Engineer: A tryptophan on one of the target's helices sits at the centre of this site. The target is a leucine-rich repeat domain-containing protein from Paraprevotella, possibly just one domain of it, and the design is a 63-residue minibinder.

Target sequence: MTDVNIPNSVTSIERSTFSYSTSLTNINIPNSVTSIGEQAFYNCTRLTDINIPNSVTSIERSTFYSCTSLTNINIPNSVTSIGEQAFYNCDNLKSVYMNASTPPSVGDQAFHNISDLTIYIPRGSYTAYWLSYWGNYNLVEYDPTDIQGVTTSAHNGAEKYFSIDGRPLPGPCKGVNIIQDTDGKTRKAWIP

Starting binder: DDDDDEMIIIELDDAALAMLMAKARQLGFEVKDGDPDNDEFISRVARRLHREKRRARREIRRQ

The predicted pose of the binder on its target:
């Protein structure tokens, strides 16, 4: 079975339901589903496309363990936790798109045996993600409400930088900076 | 293969400072009452944490 459409009457995918479904390539999970059990897609080695419904609050233990054909995944902002080994051995996973401004908690070995992974995080959330477990990965800000090809105005070059004693700087400098936005408001930031 | 050239800006609002002080304690720093306002201390902790994250990232690449 390569394509699965789950009926809108289903509210949960139980533990291990699609475990070892090695022919499964695509699954459509309706928004009626509020729960996806542990190991639900364990060893779905050909799975390439999966949506996690906005009503799901956690990715359980080993849910996508050895989904070796998965190259990207979107984590809705409803998800507050990612369980132990949730994406263990997803060794072709290159991109995880986060939608929550607050980083979800991450269980042990959630992304073990994955190289070159980039975590896309909501614009404005960099410090929170950097200070969390996610800071061990490459973090790239994006706009989750932005559709491909829509350009947001970038005013980064318009910001002014000051030393902690208030002296103007030619640009960002290592250490603590005072940054003034285009509205004149200031904030303190650390730059490596 | 390092991402050293990518600019990182860590904003130091109250929530970030609280997290940073908690991280400092985990790393073995003695945190004093005035340290969230002490920019030299903040830089020391942040730099240490940055080095550890870069090390962890290199270890992940070796897996």
């Amino acid at each position: 079975m390569t394509d699965v459409n789950i009926p809108n009457s289903v509210t949960s995918i139980e533990r291990s339901t699609f475990s070892y479904s090695t022919s499964l390539t695509n699954i459509n999970i309706p928004n009626s589903v509020t729960s996806i059990g542990e190991q639900a897609f364990y060893n779905c080695t050909r799975l390439t496309d999966i949506n996690i419904p906005n009503s799901v609050t956690s990715i359980e233990r080993s849910t996508f363990y050895s989904c070796t054909s998965l190259t990207n995944i979107n984590i809705p902002n409803s998800v507050t936790s990612i369980g132990e080994q949730a994406f263990y051995n997803c060794d072709n996973l290159k991109s995880v798109y986060m939608n929550a401004s607050t980083p979800p908690s991450v269980g042990d070995q959630a992304f073990h045996n994955i190289s070159d992974l980039t975590i896309y995080i909501p614009r404005g959330s960099y410090t929170a993600y950097w200070l969390s477990y996610w800071g061990n990965y490459n973090l790239v800000e994006y706009d989750p409400t932005d559709i491909q090809g829509v350009t947001t105005s970038a005013h980064n070059g318009a910001e002014k930088y000051f030393s902690i004693d208030g002296r103007p700087l030619p640009g960002p400098c290592k250490g603590v900076n005072i940054i003034q936005d285009t509205d004149g408001k200031t904030r303190k930031a650390w730059i490596p | 293969d390092d991402d050293d050239d990518e600019m990182i800006i860590i904003e130091l609002d109250d929530a970030a400072l609280a997290m940073l002080m908690a991280k400092a304690r985990q790393l073995g720093f003695e945190v004093k009452d005035g340290d969230p306002d002490n920019d030299e201390f903040i830089s020391r902790v942040a730099r240490r944490l940055h080095r550890e994250k870069r090390r962890a990232r290199r270890e992940i690449r070796r897996q």

How do they meet?

Analyst: All structures and binding changes here come from computation, not measurement. That tryptophan is the target's Trp130. A binder loop runs along a nearby target strand, with Ile10 and Leu12 making backbone hydrogen bonds to the target's Trp190 and Lys188. The binder's second helix crosses both tryptophans and continues toward the target's Asn136, while its first helix meets the target's Leu131. Each trial is compared with the reference, the best design so far.

Engineer: What does Leu12→Lys do in the binder's loop?

Analyst: Leu12 lies against the target's Val176, Lys188, Ala189 and Trp190. The predicted effect is negative. Lysine keeps the backbone bond but loses Val176, and neighbouring loop contacts shift. A charged side chain probably suits this largely nonpolar patch less well.

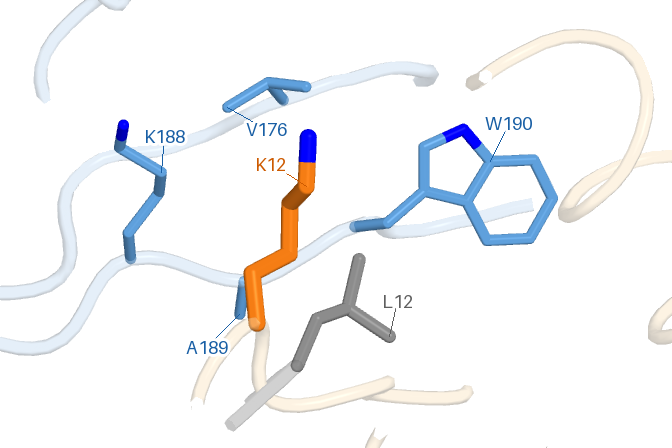
Leu12→Lys, with the old side chain gray, the new one orange, and target residues Val176, Lys188, Ala189 and Trp190 blue. In every panel, a dashed line is a polar contact in that particular model; the discussion ignores those that don't recur across predictions.

Engineer: And Lys53→Asn, in the second helix?

Analyst: Lys53 hydrogen-bonds to the target backbone at Trp130 and Ser132, and rests against Trp130 and Gly135. The variant is predicted to bind worse. Asparagine touches and bonds to Gly135 alone, apparently too short to reach lysine's other partners.

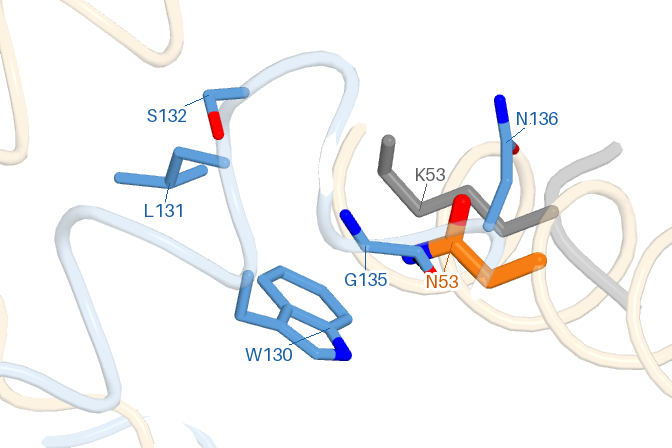
Lys53→Asn beside the target's Trp130, Ser132 and Gly135.

Engineer: Back in the loop, how does Ile10→Met fare?

Analyst: Ile10 sits among the target's Tyr126, Thr127, Trp130 and Trp190. The modelled interaction gets weaker. Methionine retains the backbone bond and trades Tyr126 for the target's Leu131. Branched isoleucine may fill this aromatic pocket better than a flexible chain does.

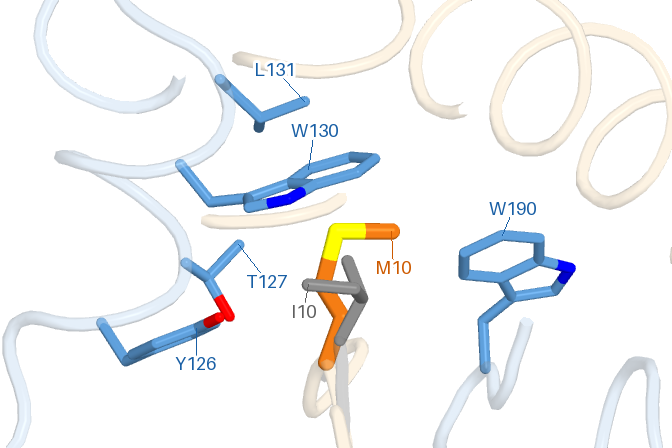
Ile10→Met among the target's Tyr126, Trp130, Leu131 and Trp190.

Engineer: What about Asp3→Leu, Glu11→Ile and Leu49→Lys together?

Analyst: In the loop, Asp3 has no lasting target contact, while Glu11 forms a salt bridge with the target's Arg187. Leu49, in the second helix, leans on the target's Trp130. The combination is predicted to be very damaging. The binder cannot be placed reliably, so there are no new contacts to interpret, and no single replacement can be blamed.

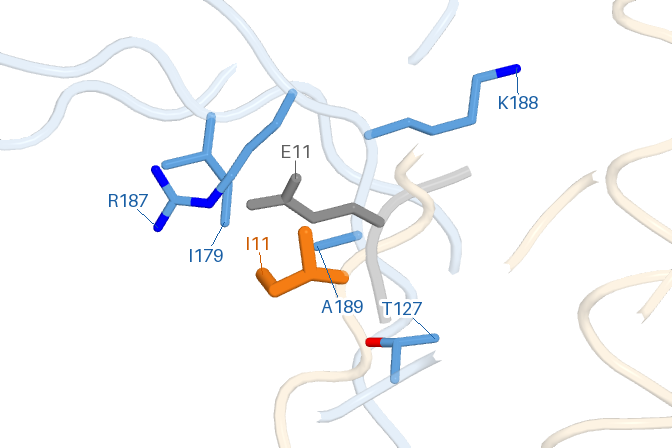
Glu11→Ile near the target's Thr127, Ile179 and Arg187.

Engineer: What happens with Leu49→Asp alone?

Analyst: This again removes the leucine resting on the target's Trp130, and the predicted effect is strongly negative. No dependable bound arrangement emerges. Putting a charge against the tryptophan ring is plausibly costly, which would also fit the trial containing lysine here.

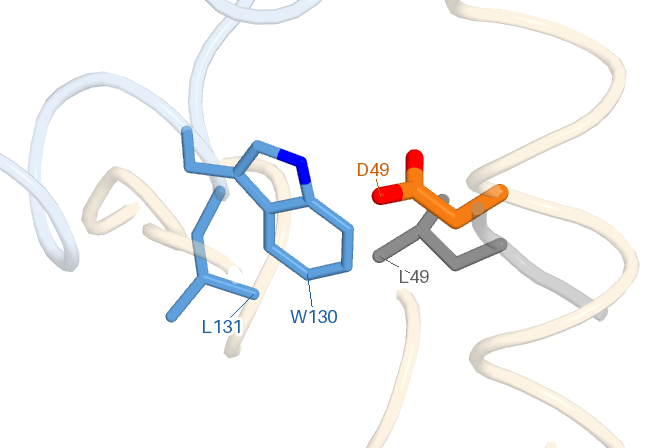
Leu49→Asp, overlaid on the reference pose, with the target's Trp130 and Leu131.

Engineer: Further along that helix, what of Arg57→Tyr?

Analyst: Arg57 only grazes the target's Asn136 and Asn138. This design is predicted to bind worse. Tyrosine settles against both and the intervening Tyr137, and the binder's Gln63 gains a hydrogen bond to the target's His112. Those added contacts leave the decline unexplained.

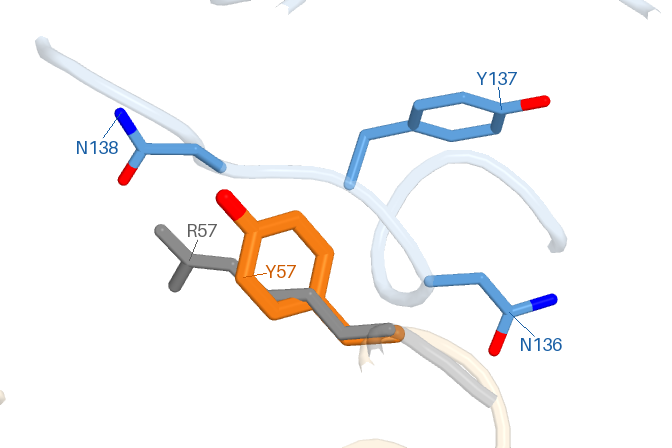
Arg57→Tyr alongside the target's Asn136, Tyr137 and Asn138.

Engineer: How about Glu11→Asp in the loop?

Analyst: Glu11 lies along the target's Arg187, pairs with its charge, and uses its own backbone to bond to the target's Thr127. The replacement is predicted to be advantageous and enters the reference. Aspartate keeps the salt bridge and backbone bond, though the packing against Arg187 goes. Perhaps the shorter chain gives up less freedom in forming the same charge pair.

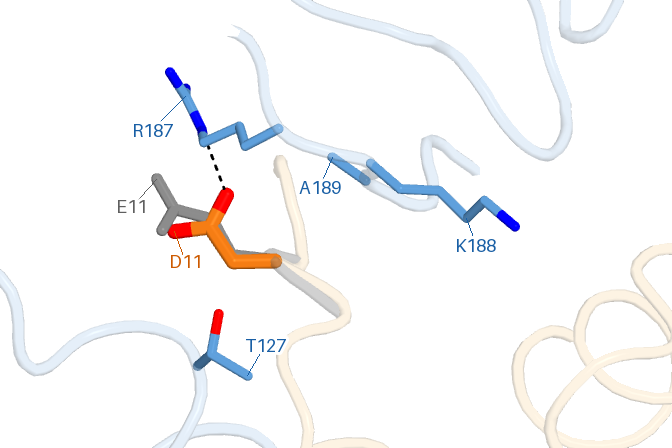
Glu11→Asp with the target's Thr127 and Arg187.

Engineer: With Asp11 in place, what does Arg57→Ser do?

Analyst: In this reference, Arg57 rests against the target's Asn136. The modelled interaction weakens. Serine hardly reaches that residue, and the binder's Arg47 loses contact with the target's Trp190. Since tyrosine also fares worse, arginine's combination of reach and charge may matter.

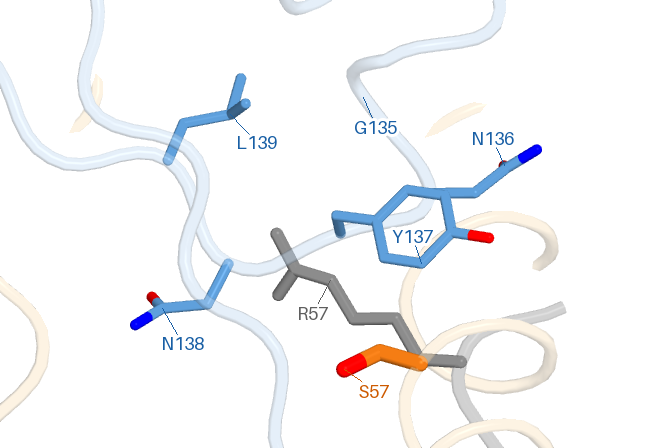
Arg57→Ser facing the target's Gly135 through Leu139.

Engineer: And Ile60→Arg, near the end of the second helix?

Analyst: Ile60 covers the target's Asn136 and Tyr137. The predicted effect is negative. Arginine stays against Tyr137 but exchanges packing on Asn136 for a hydrogen bond to its backbone. Elsewhere, the binder's Arg47 and Gln63 lose contacts. The new bond seems a poor substitute for isoleucine's close fit.

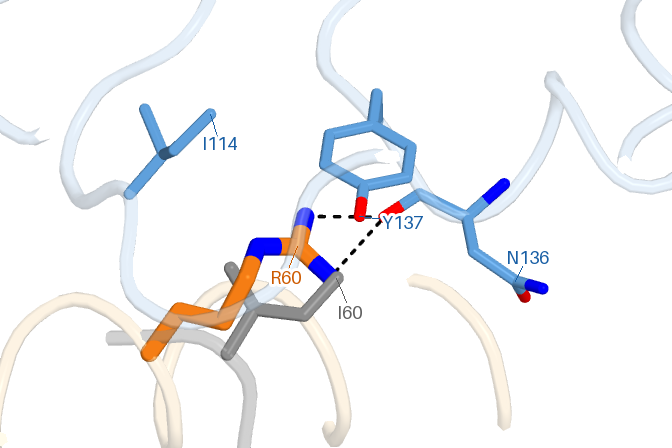
Ile60→Arg near the target's Ile114, Asn136 and Tyr137.

Engineer: What comes of Ala46→Leu, earlier in that helix?

Analyst: Ala46 touches the target's Trp190. The modelled interaction gets stronger, and Leu46 is carried forward with Asp11. Leucine reaches the target's Trp130 as well, although the binder's Arg47 comes away from Trp190. The larger nonpolar side chain probably fills space between the rings.

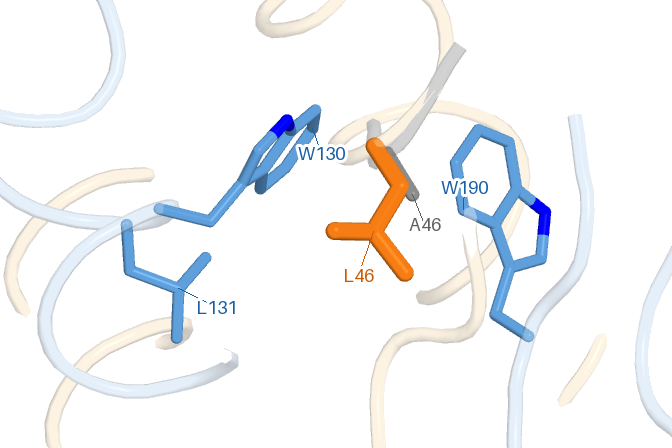
Ala46→Leu with the target's Trp130, Leu131 and Trp190.

Engineer: And the same exchange in the first helix, Ala16→Leu?

Analyst: Ala16 just brushes the target's Thr127 and Leu131. The variant is predicted to bind much worse. Leucine meets the target's Thr127 and Ala128, and the binder's Ile9 and Arg47 gain contacts too. Crowding is conceivable, but the contacts do not account for the loss.

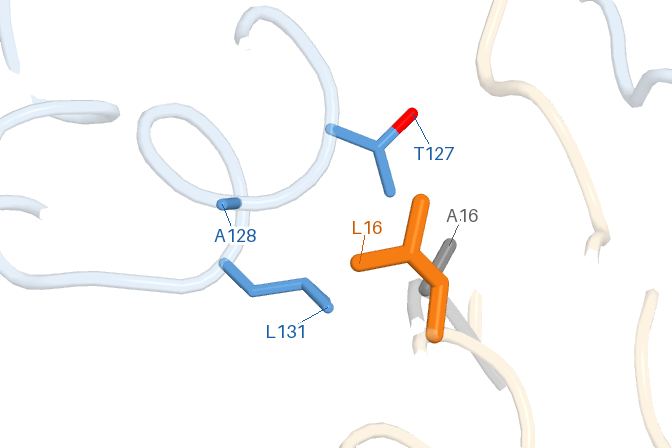
Ala16→Leu opposite the target's Thr127, Ala128 and Leu131.

Engineer: Staying in the first helix, what about Lys23→Arg?

Analyst: Lys23 has only glancing contact with the target's Leu131. The replacement is predicted to be tolerated, with essentially no change, so the reference keeps lysine. Arginine adds a hydrogen bond to the Leu131 backbone, which may be worth little where water competes for it.

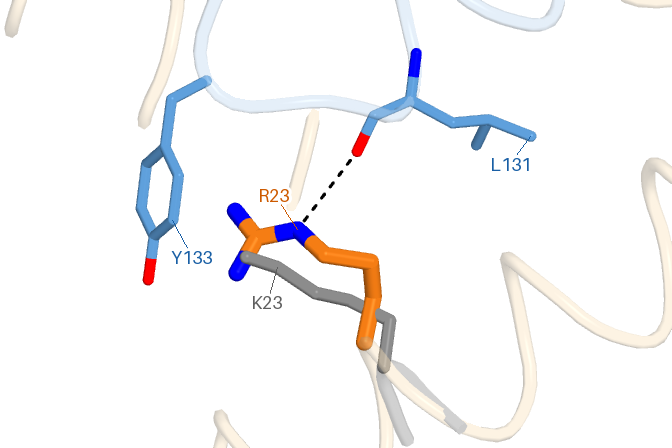
Lys23→Arg beside the target's Leu131 and Tyr133.

Engineer: How do Met7→Phe, Asp11→Leu and Asp39→Pro fare together?

Analyst: In the loop, Met7 touches the target's Pro172 and Asp11 pairs with its Arg187. Asp39, in the second helix, contacts the target's Ile164 and Val176 and forms a salt bridge with its Lys188. The modelled interaction gets far weaker. Phenylalanine adds contact with the target's Ile191, and leucine and proline still touch the target, but both salt bridges vanish. That is a plausible cause, though proline could also disturb the helix, and the effects cannot be separated.

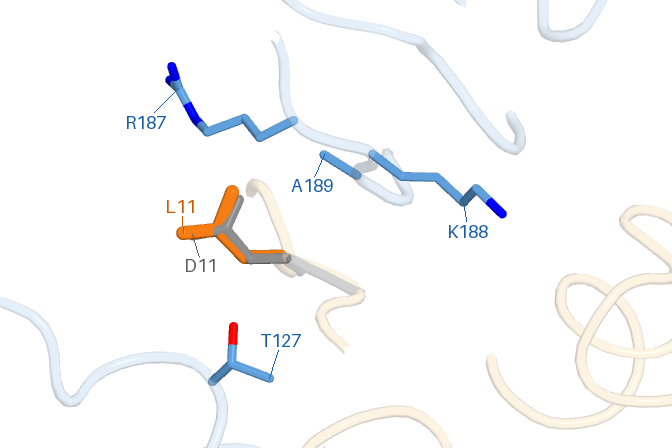
Asp11→Leu near the target's Thr127, Arg187 and Lys188.

Engineer: What about combining Met19→Gln, Gln26→Glu and His50→Tyr?

Analyst: In the first helix, Met19 lies against the target's Ala128 and Leu131, while Gln26 has no consistent partner. His50, in the second, meets the target's Trp130 and Pro192. The predicted effect is positive, and all three join the reference. Gln19 keeps Leu131 and hydrogen-bonds to the Ala128 backbone, Glu26 remains unengaged, and Tyr50 keeps histidine's partners. Either the new bond or the larger ring might help, but the gain belongs to the set.

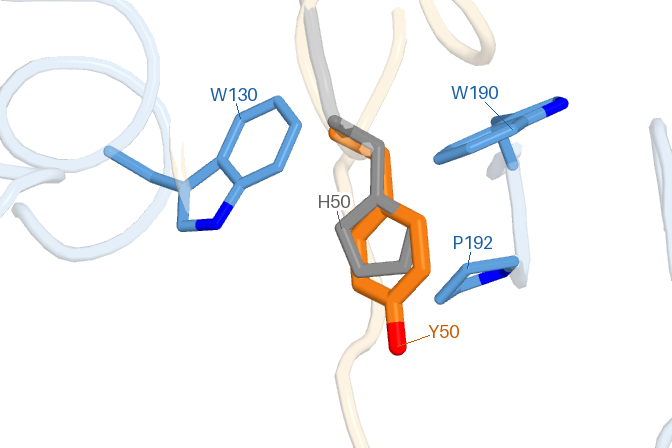
His50→Tyr with the target's Trp130, Trp190 and Pro192.

Engineer: What does Lys23→Arg do on this new background?

Analyst: Lys23 still only skims the target's Leu131. The predicted effect is again neutral, and lysine stays. Arginine forms the same bond to the target backbone, reinforcing the impression that it adds little.

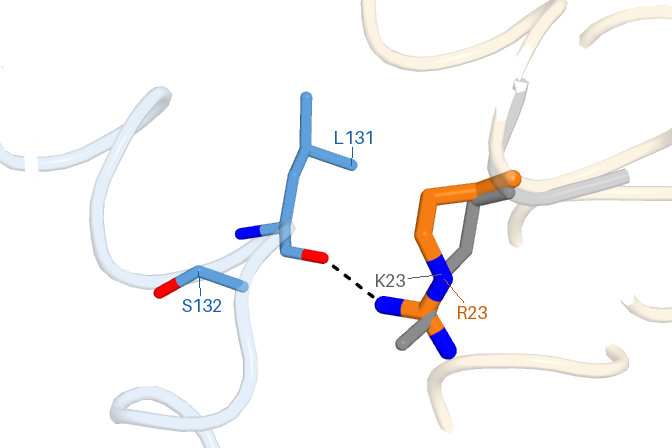
Lys23→Arg next to the target's Leu131 and Ser132.

Engineer: Returning to the second helix, how does Ile60→Leu compare?

Analyst: Ile60 still spans the target's Asn136 and Tyr137. The replacement is predicted to be damaging. Leucine retains only Tyr137. Arginine also gives up packing against Asn136, so isoleucine's branch close to the backbone may be what fits this surface.

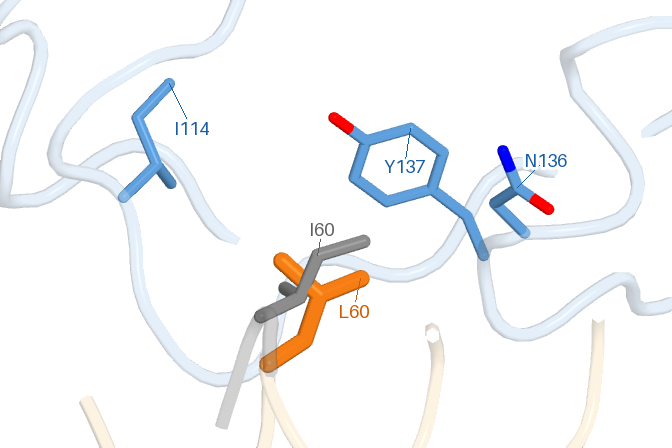
Ile60→Leu beside the target's Ile114, Asn136 and Tyr137.

Engineer: And Lys53→Thr?

Analyst: Lys53 continues to lie along the target's Trp130 and Gly135, bonding to the backbone of Trp130 and Ser132. The variant is predicted to bind far worse. Threonine merely touches Gly135, with no hydrogen bond to the target. As with asparagine, insufficient reach is the likely problem.

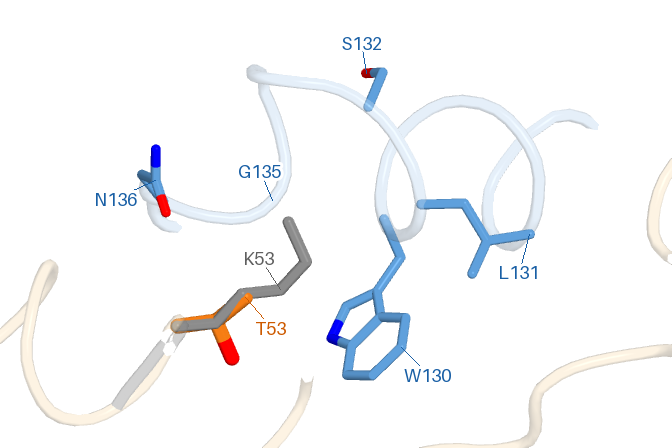
Lys53→Thr facing the target's Trp130, Ser132 and Gly135.

Engineer: What follows from Ser43→Asp, Leu46→Ala and Lys53→Arg, all in the second helix?

Analyst: Ser43 lightly contacts the target's Gly175, Val176 and Trp190. Leu46 bridges the target's tryptophans, and Lys53 bonds to its backbone. The predicted effect is strongly negative. Asp43 touches and hydrogen-bonds to Trp190, while Arg53 keeps lysine's contacts and adds a bond to the target's Asn136. However, Ala46 loses the target's Trp130, and the binder's Gln19 loses its hydrogen bond, among other shifts. Undoing the earlier gain at position 46 probably contributes, but this trial isolates none of the three.

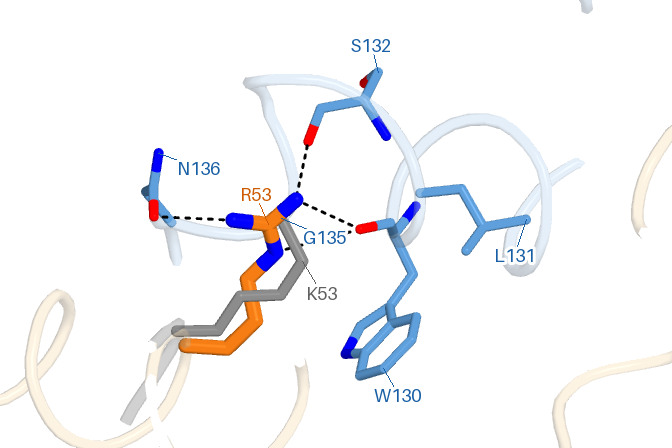
Lys53→Arg with the target's Trp130, Ser132, Gly135 and Asn136.

Engineer: Which design comes out best overall?

Analyst: The one carrying Glu11→Asp, Met19→Gln, Gln26→Glu, Ala46→Leu and His50→Tyr. It is predicted to bind far better than the start, with a confidently modelled interface.

Final binder: DDDDDEMIIIDLDDAALAQLMAKARELGFEVKDGDPDNDEFISRVLRRLYREKRRARREIRRQ

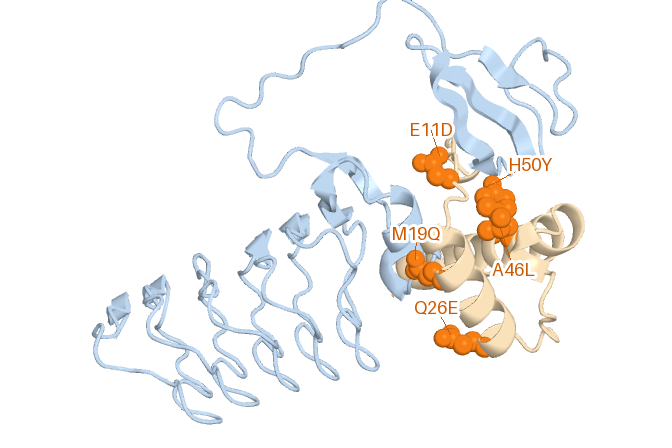
The final complex, with the target pale blue, the binder pale orange, and side chains that differ from the start as orange spheres.

Engineer: So what does this target want from a binder?

Analyst: The predictions favor nonpolar cover for the target's Trp130 and Trp190. In the binder, that means branched Ile10 and nonpolar Leu12 on a loop paired with the target's strand, and Leu46 and Leu49 on the second helix. Aromatic Tyr50 and polar Gln19 are supported only as a set with Glu26.

Around that core, they favor a short acid at binder position 11 for the target's Arg187, and possibly an acid at 39 for its Lys188. Binder position 53 appears to need lysine's reach to the target backbone, while Arg57 and Ile60 suit the surface around the target's Asn136.

They argue against charge at binder positions 12 and 49, short side chains at 53, and leucine's bulk at 16. Extra contacts alone are a poor guide, since those made by Tyr57 and Arg23 bring no predicted gain in binding.